# An antibody Fv against an AsnC/Lrp ligand binding domain protein

The surface this antibody covers runs from a helix through a short loop into a strand, and takes in a neighboring strand and a second helix. It belongs to the target, a transcription regulator AsnC/Lrp ligand binding domain-containing protein from Chloroflexota.

Target sequence: MKAYVLVVANPGATKAVYAALSEVKGVTACHEVMGPYDIVAEIDVEDLADVPPILSDHIRTIPGVESTTSLVTFPE

Starting Fv: VH: EVQLVESGGGLVQPGGSLRLSCAASGFSVDDNAVHWVRQAPGKGLEWVAGILGLSGMIYYADSVKGRFTISADTSKNTAYLQMNSLRAEDTAVYYCARRIPLTNLALFYWGQGTLVTVSS VL: DIQMTQSPSSLSASVGDRVTITCRASQDIYSFLAWYQQKPGKAPKLLISWRPPRLSGVPSRFSGSGSGTDFTLTISSLQPEDFATYYCQQDYSYPLTFGQGTKVEIK

In silico complex, binder last:
Amino acid sequence: MKAYVLVVANPGATKAVYAALSEVKGVTACHEVMGPYDIVAEIDVEDLADVPPILSDHIRTIPGVESTTSLVTFPE
Amino acid sequence: EVQLVESGGGLVQPGGSLRLSCAASGFSVDDNAVHWVRQAPGKGLEWVAGILGLSGMIYYADSVKGRFTISADTSKNTAYLQMNSLRAEDTAVYYCARRIPLTNLALFYWGQGTLVTVSS
Amino acid sequence: DIQMTQSPSSLSASVGDRVTITCRASQDIYSFLAWYQQKPGKAPKLLISWRPPRLSGVPSRFSGSGSGTDFTLTISSLQPEDFATYYCQQDYSYPLTFGQGTKVEIK
């Protein structure tokens, strides 16, 4: 089960946010991107119920995260 | 190859201070979290502190808050645990440990441990 | 802080036995639990994280199950090298916390 988290970082914070995301439980890929978002993180979990606590307790709490937008993949 | 080597353990009196080092190879402490876990003789594991690399996020167990300070020196690829106001109950083998970044794994790499004895 | 309680604290078993160790969290930790094996004089070894795939070098006889507050480690057919102490650890929130350990001894 995969979800994608689109992250907007505060000015000058992108590298620190990237480093913190790489240590978040459930985050299996992390890419700095061009466009309206600064980072795209991939979350890979067995249970979709694990995604909200990752977001609220481990991603949104990172210093320098301004906002997050989550995209959950359709079942195959 | 990832290696973690702890050093700096020894005998110290109550109220004393000691600094432990965790020298890393194969990973940069700059990019990766380092954790300290201790084990008193004959007892279980206790997580002590963690530093999340470049992010600068730092966490402590309640038993050591205000007495222990975790830090990292990227130029030496080494993490440190400064232990002040030591007590007999701080006597333990101290391990440094790390996750593999961008995985779902918990603490995967462990050092050999360094013994700290706090005794009169 | 999240308290982790393992049961039993020790057990005796024979080679070939099926062994079950339980771990209970004081609050919901969802699926964020890990199991470690430790032999005397050695650092702990990660056996199971909350999410597959199975770790390289960990035999398939080791399996974990559970979510929320109740978790189990099962060894389907105990081998001589499995006599050790096993720890659960919640990986949900700081401070990270371990169970008290379960010593598995030869009968």

Binder residues carry H: for the heavy chain or L: for the light chain, and target residues have no prefix. Numbering is sequential along each chain. All structures and outcomes here are computed, and none has been confirmed by experiment.

At the start, the heavy chain lies along the first helix, where H:R99 forms a salt bridge with E23. The light chain pairs L:D91 with K25 in the loop and reaches the second helix from D50 to H58. Each candidate is made from, and compared with, the best design so far, called the parent.

## The CDR-H3 tip and CDR-L1

H:L102 lies against S22, V27, T28 and A29, with a backbone hydrogen bond to S22. What does H:L102->F do?

The substitution is expected to enhance affinity and is carried forward. Phenylalanine keeps those contacts and also reaches Y18 and C30, while H:L52 meets E23. The larger ring probably fills the space between helix and strand more completely.

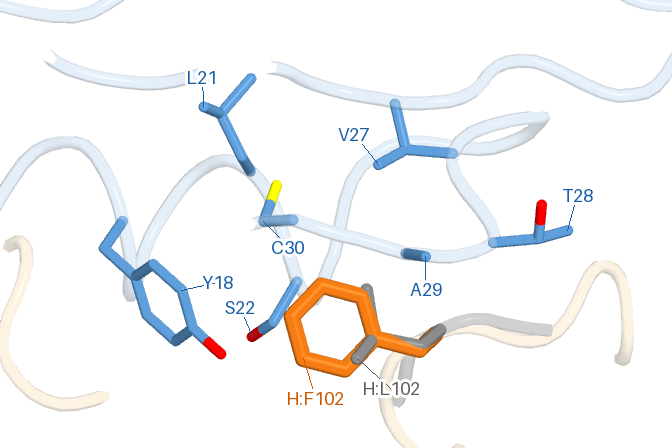
H:L102->F beside Y18, S22 and V27 to C30, with the old side chain gray, the new one orange and target residues blue. Here and below, any dashes link polar atoms that lie close in one sampled model; a bond that most other predictions lack is treated as absent in the text.

In CDR-L1, L:Y30 rests on P53 and L:S31 hydrogen bonds to D50. How does a candidate with L:Y30->F and L:S31->R fare?

It is predicted to bind worse, so the parent stays. Phenylalanine still touches P53, and arginine forms salt bridges with D47 and D50, but H:R99 loses its packing against E23. Exposed charge pairs may not repay the cost of displacing water, though neither substitution is tested alone.

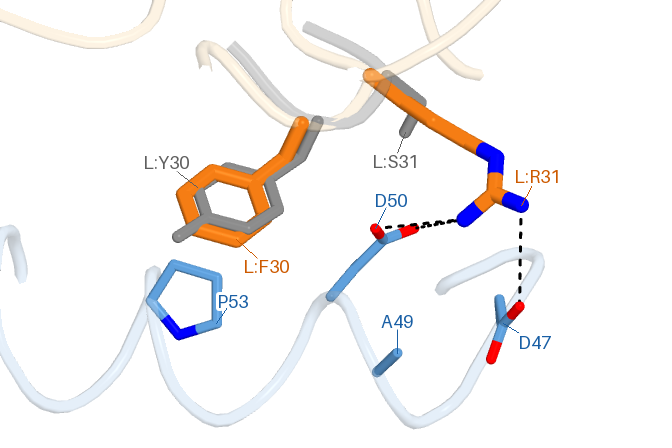
L:Y30->F and L:S31->R near D47, A49, D50 and P53.

## CDR-H3 along the loop and strand

H:L105 has no lasting contact with the target. What follows from H:L105->P?

Affinity is expected to be greatly reduced, and the candidate is dropped. Proline touches K25, but the hydrogen bonds from H:R99 to the E23 backbone and from H:N104 to the G26 backbone disappear. Its rigid ring likely distorts the loop that positions both residues.

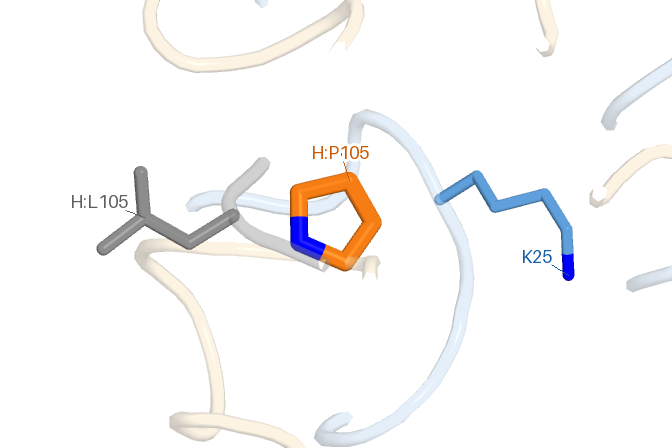
H:L105->P next to K25.

H:F102 spans Y18, S22 and the stretch from V27 to C30. How does H:F102->N compare?

This candidate is predicted to bind worse, and phenylalanine remains. Asparagine preserves the backbone bond to S22 but no longer reaches Y18, V27 or C30. A small polar amide seems a poor cover for this largely nonpolar patch.

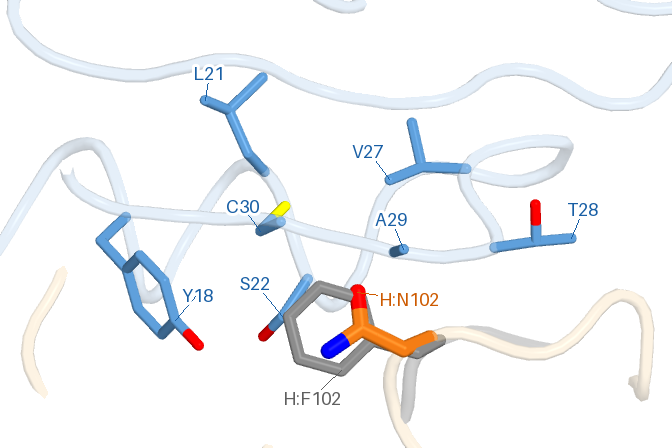
H:F102->N with Y18, S22 and V27 to C30.

H:N104 hydrogen bonds to the target backbone at G26 and D44. What is the effect of H:N104->F?

It is expected to reduce affinity and is not kept. The ring leans on T28 and L:P52 picks up E46, but the asparagine's hydrogen bonds are gone. Exposed backbone probably needs a polar partner more than extra packing.

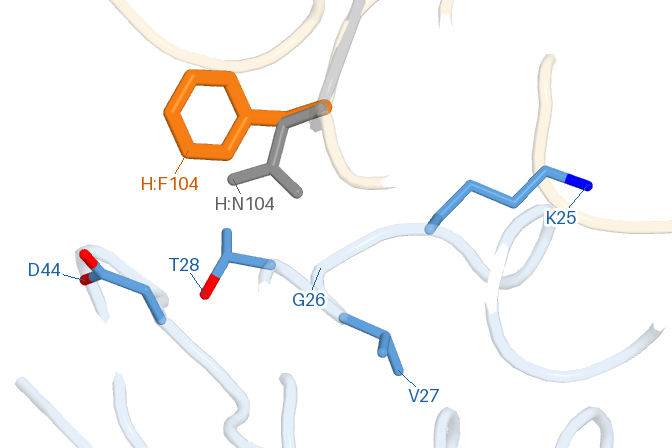
H:N104->F near G26, T28 and D44.

Between helix and strand, H:F102 contacts Y18, S22 and V27 to C30. What happens with H:F102->H?

The candidate is predicted to bind far worse and is set aside. Histidine only grazes V27 and T28, the backbone bond to S22 is lost, and H:R99 loosens on E23. Aromatic character alone appears insufficient when the ring is smaller and more polar.

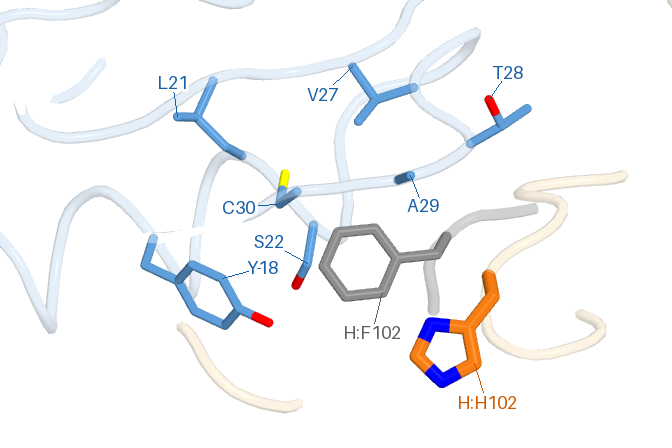
H:F102->H among Y18, S22, V27 and T28.

## CDR-H2 and CDR-L2 on the flanks

H:L54 brushes A16 and A19, while L:R51 lies along D44, V45 and E46 and forms a salt bridge with D44. What comes of H:L54->A with L:R51->K?

Together they are expected to reduce affinity, leaving the parent in place. Lysine retains the salt bridge, whereas alanine has no stable contact. Nearby, H:H35 gains a hydrogen bond to E23 as H:R99 loses its bond to that residue's backbone. This rearrangement may be the cost, but it cannot be assigned to either substitution.

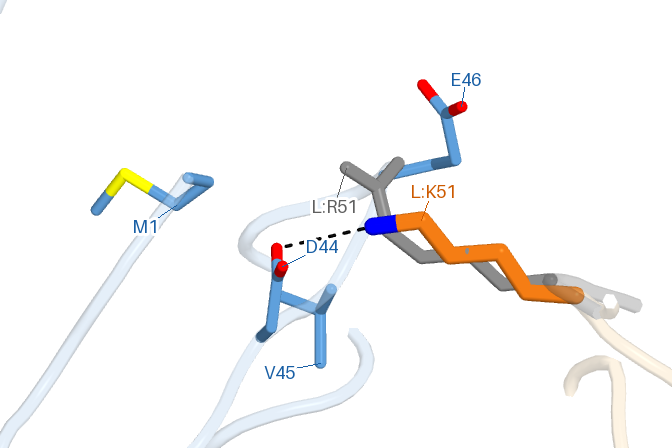
L:R51->K beside D44, V45 and E46.

H:S55 sits against A20, and L:R51 pairs with D44 while touching V45 and E46. How do H:S55->A and L:R51->M perform together?

This candidate is predicted to bind better and becomes the parent. Methionine stays against V45 and E46 without the salt bridge. Alanine lightly touches A16, A20 and P63, while H:L52 settles onto A20 and H:L54 onto A19. Closer nonpolar packing on this alanine-rich helix may help, although the share of each substitution is unknown.

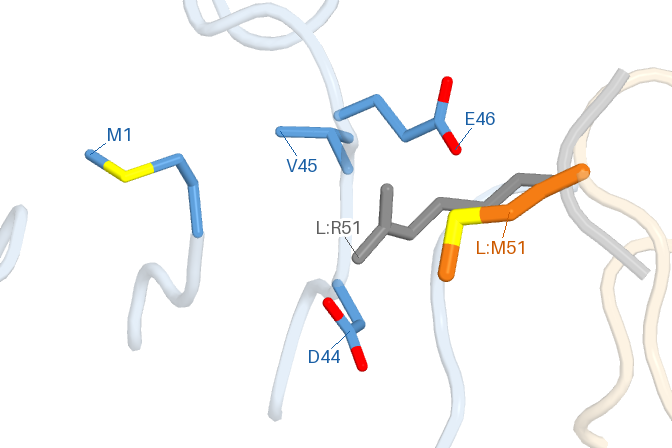
L:R51->M beside D44, V45 and E46.

## Contacts on the helices and the K25 loop

H:P101 rests on S22 in the first helix, and L:Y30 on P53 in the second. What do H:P101->G and L:Y30->S bring?

A large reduction in affinity is expected, so neither is kept. Glycine hardly reaches S22, and serine trades P53 for a hydrogen bond to D50. L:Y92 also leaves P53, and H:R99 loses its bond to the E23 backbone. A more flexible CDR-H3 and an uncovered P53 could both contribute.

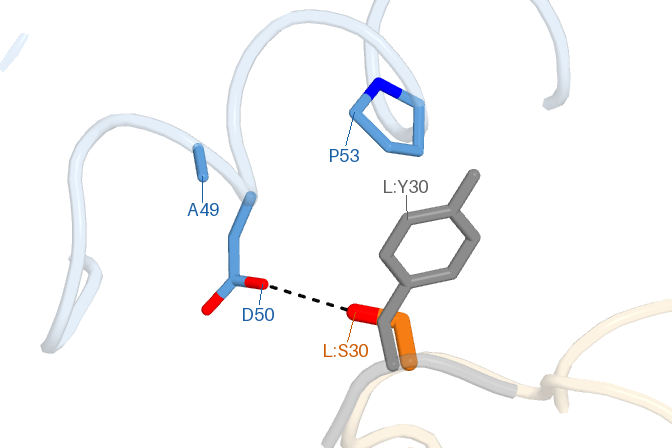
L:Y30->S near A49, D50 and P53.

H:F102 still covers the patch formed by Y18, S22 and V27 to C30. How does the design respond to H:F102->I?

It is predicted to bind far worse, and the parent stands. No reliable bound arrangement emerges, so contacts cannot explain the result. Since leucine does fit here, isoleucine's branching close to the backbone may be the difficulty.

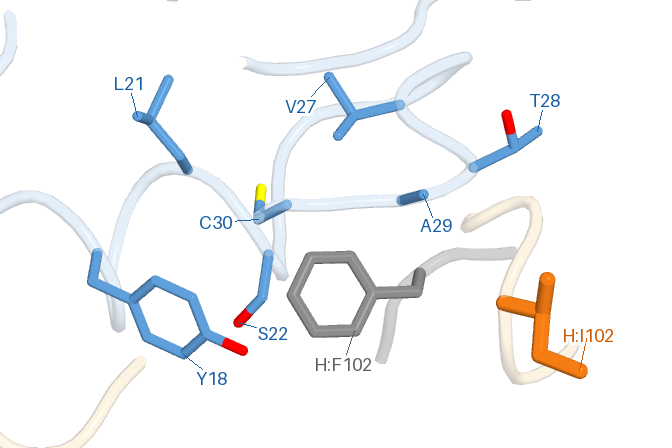
H:F102->I with Y18, S22 and V27 to C30.

L:L33 belongs to CDR-L1 but makes no persistent target contact. Does L:L33->H change anything?

Predicted affinity is about the same, and the parent is retained. Histidine likewise stays off the target. Elsewhere H:L54 reaches K15 and the L:D91 backbone bonds to K25, with no evident net benefit.

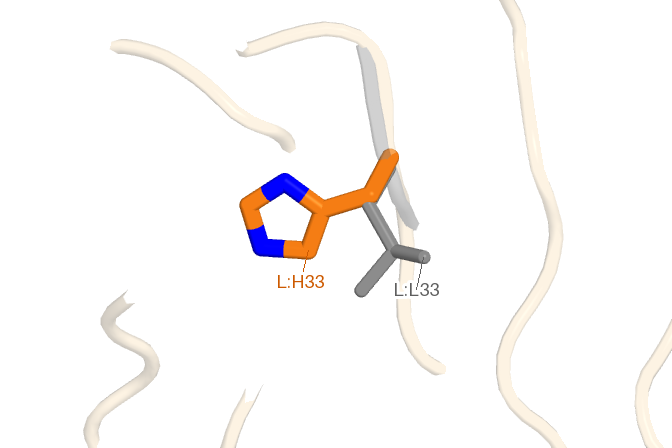
L:L33->H, with no target residue near enough to draw.

H:A55 skims A16, A20 and P63, and L:D91 holds K25 in a salt bridge. What results from H:A55->K with L:D91->G?

The pair is expected to reduce affinity sharply and is discarded. The binder cannot be placed on the target with confidence, so any reason is tentative. Lysine may crowd the helix, and glycine removes the charge that complements K25.

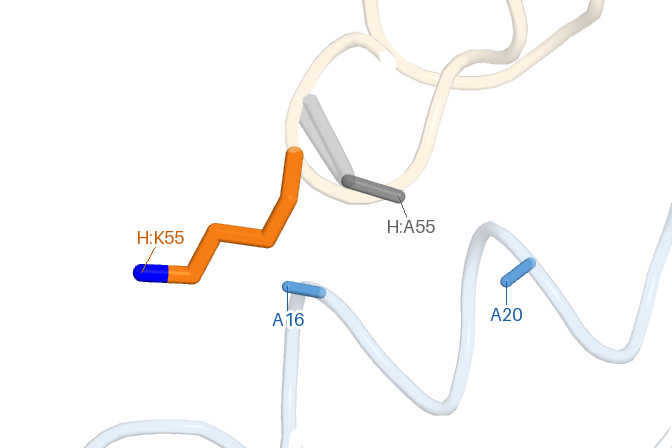
H:A55->K near A16 and A20, with the candidate laid onto the parent's pose.

H:L54 now lies against A16 and A19, and L:D91 is paired with K25. Where do H:L54->G and L:D91->G lead?

This candidate is predicted to bind far worse and is not adopted. H:G54 only brushes A16, while L:G91 offers K25 a backbone hydrogen bond in place of the salt bridge. Both candidates lacking L:D91 fare badly, which suggests that its charge matters, but each carries another substitution.

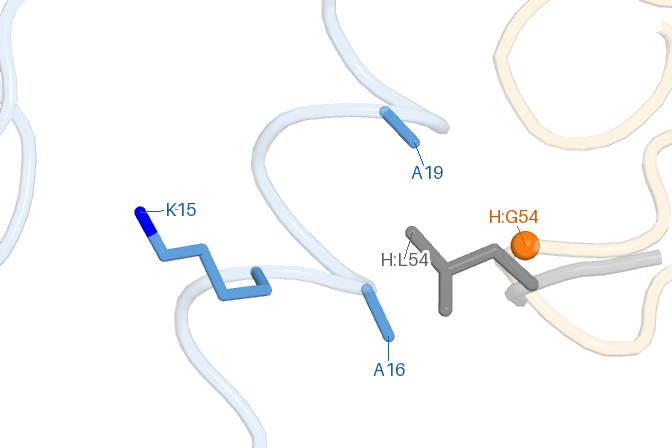
H:L54->G beside K15, A16 and A19.

## CDR-H3, CDR-L3 and CDR-H1

In this parent, H:N104 hydrogen bonds to the G26 backbone. What does H:N104->L do?

It is expected to reduce affinity greatly, so asparagine stays. Leucine contacts G26 and T28 but cannot supply the hydrogen bond, and H:R99 loses its hold on E23, salt bridge included. As with phenylalanine here, nonpolar contact seems unable to replace a polar anchor.

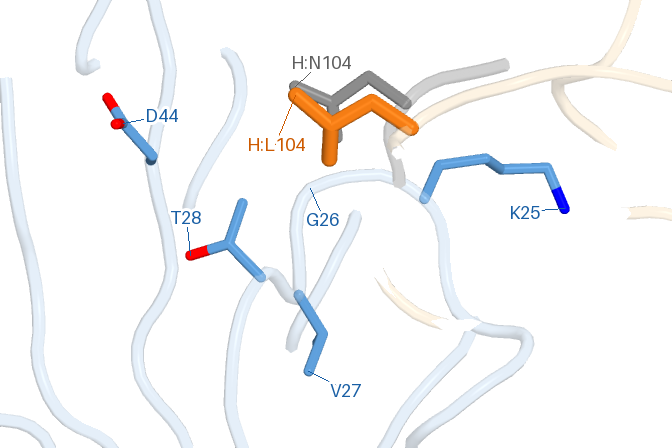
H:N104->L near G26, T28 and D44.

H:F102 bridges Y18, S22 and V27 to C30, while L:Y92 touches P53 and hydrogen bonds to D57 and, through its backbone, H58. How does H:F102->H combine with L:Y92->L?

The combination is predicted to bind far worse and is dropped. The binder shifts, histidine only skims V27 and T28, and leucine keeps just the backbone bond to H58. H:F102->H alone carries a large predicted penalty in an earlier parent, so the cost of losing the tyrosine is unclear.

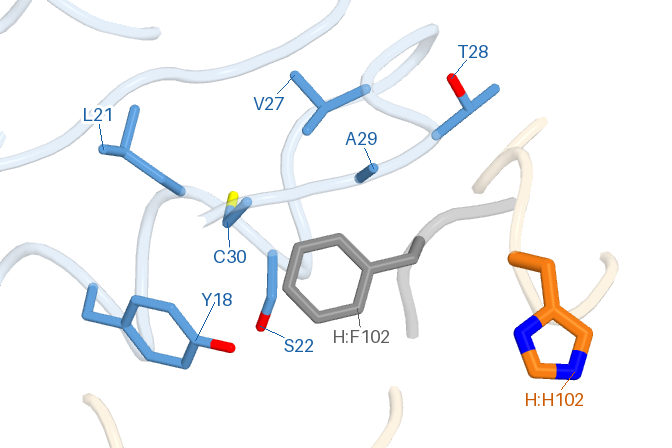
H:F102->H beside Y18, S22, V27 and T28.

H:D30, in CDR-H1, has no regular contact with the target. What is the outcome of H:D30->S?

The candidate is predicted to bind better and becomes the parent. Serine makes no steady contact either, so the contacts do not explain the gain. One possibility is that removing a negative charge eases long-range repulsion from this acidic target.

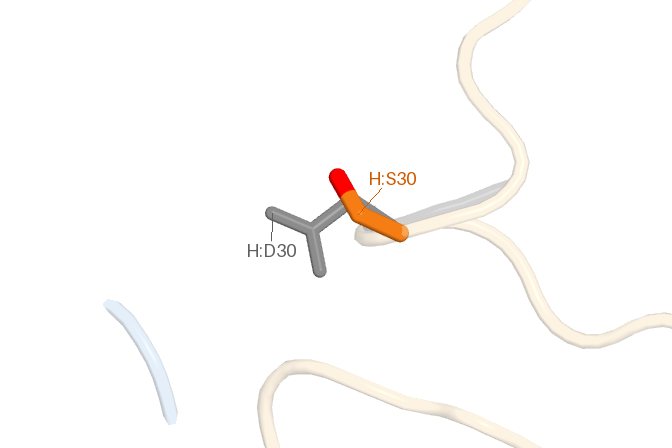
H:D30->S, with no target residue close enough to show.

## The whole interface

The best design carries H:D30->S, H:S55->A, H:L102->F and L:R51->M. It is predicted to bind far better than the start, and its interface is modelled with confidence.

Final Fv: VH: EVQLVESGGGLVQPGGSLRLSCAASGFSVSDNAVHWVRQAPGKGLEWVAGILGLAGMIYYADSVKGRFTISADTSKNTAYLQMNSLRAEDTAVYYCARRIPFTNLALFYWGQGTLVTVSS VL: DIQMTQSPSSLSASVGDRVTITCRASQDIYSFLAWYQQKPGKAPKLLISWMPPRLSGVPSRFSGSGSGTDFTLTISSLQPEDFATYYCQQDYSYPLTFGQGTKVEIK

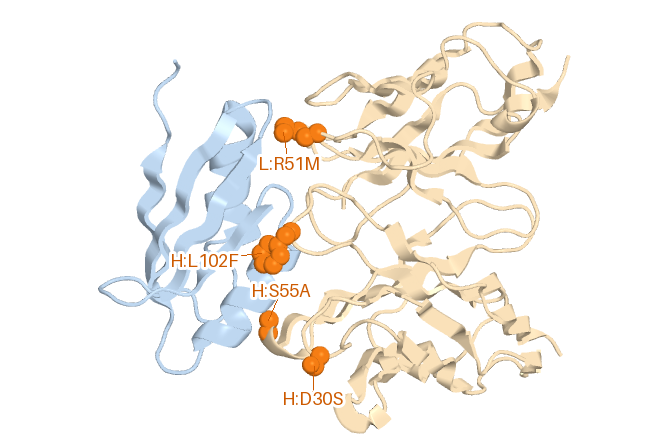
The final complex, with the target pale blue, the binder pale orange and side chains that differ from the start as orange spheres.

## What this target wants from a binder

The predictions favor a large nonpolar ring at H:102, reaching from Y18 to C30, and a small polar amide at H:104 to bond with the target backbone. They also favor keeping H:R99 on E23 and, on less direct evidence, an acidic L:D91 opposite K25. Tyrosines at L:30 and L:92 cover P53, and leucines at H:52 and H:54 meet the first helix's alanines, though none is tested alone. At the edges, alanine at H:55 together with methionine at L:51 is favored, as is serine over aspartate at H:30.

The predictions argue against polar or beta-branched residues at H:102, hydrophobic ones at H:104, proline at H:105, and combinations that strip contacting side chains down to glycine. An added salt bridge or nonpolar contact is no assurance of better predicted binding, especially when H:R99 loosens its hold on E23.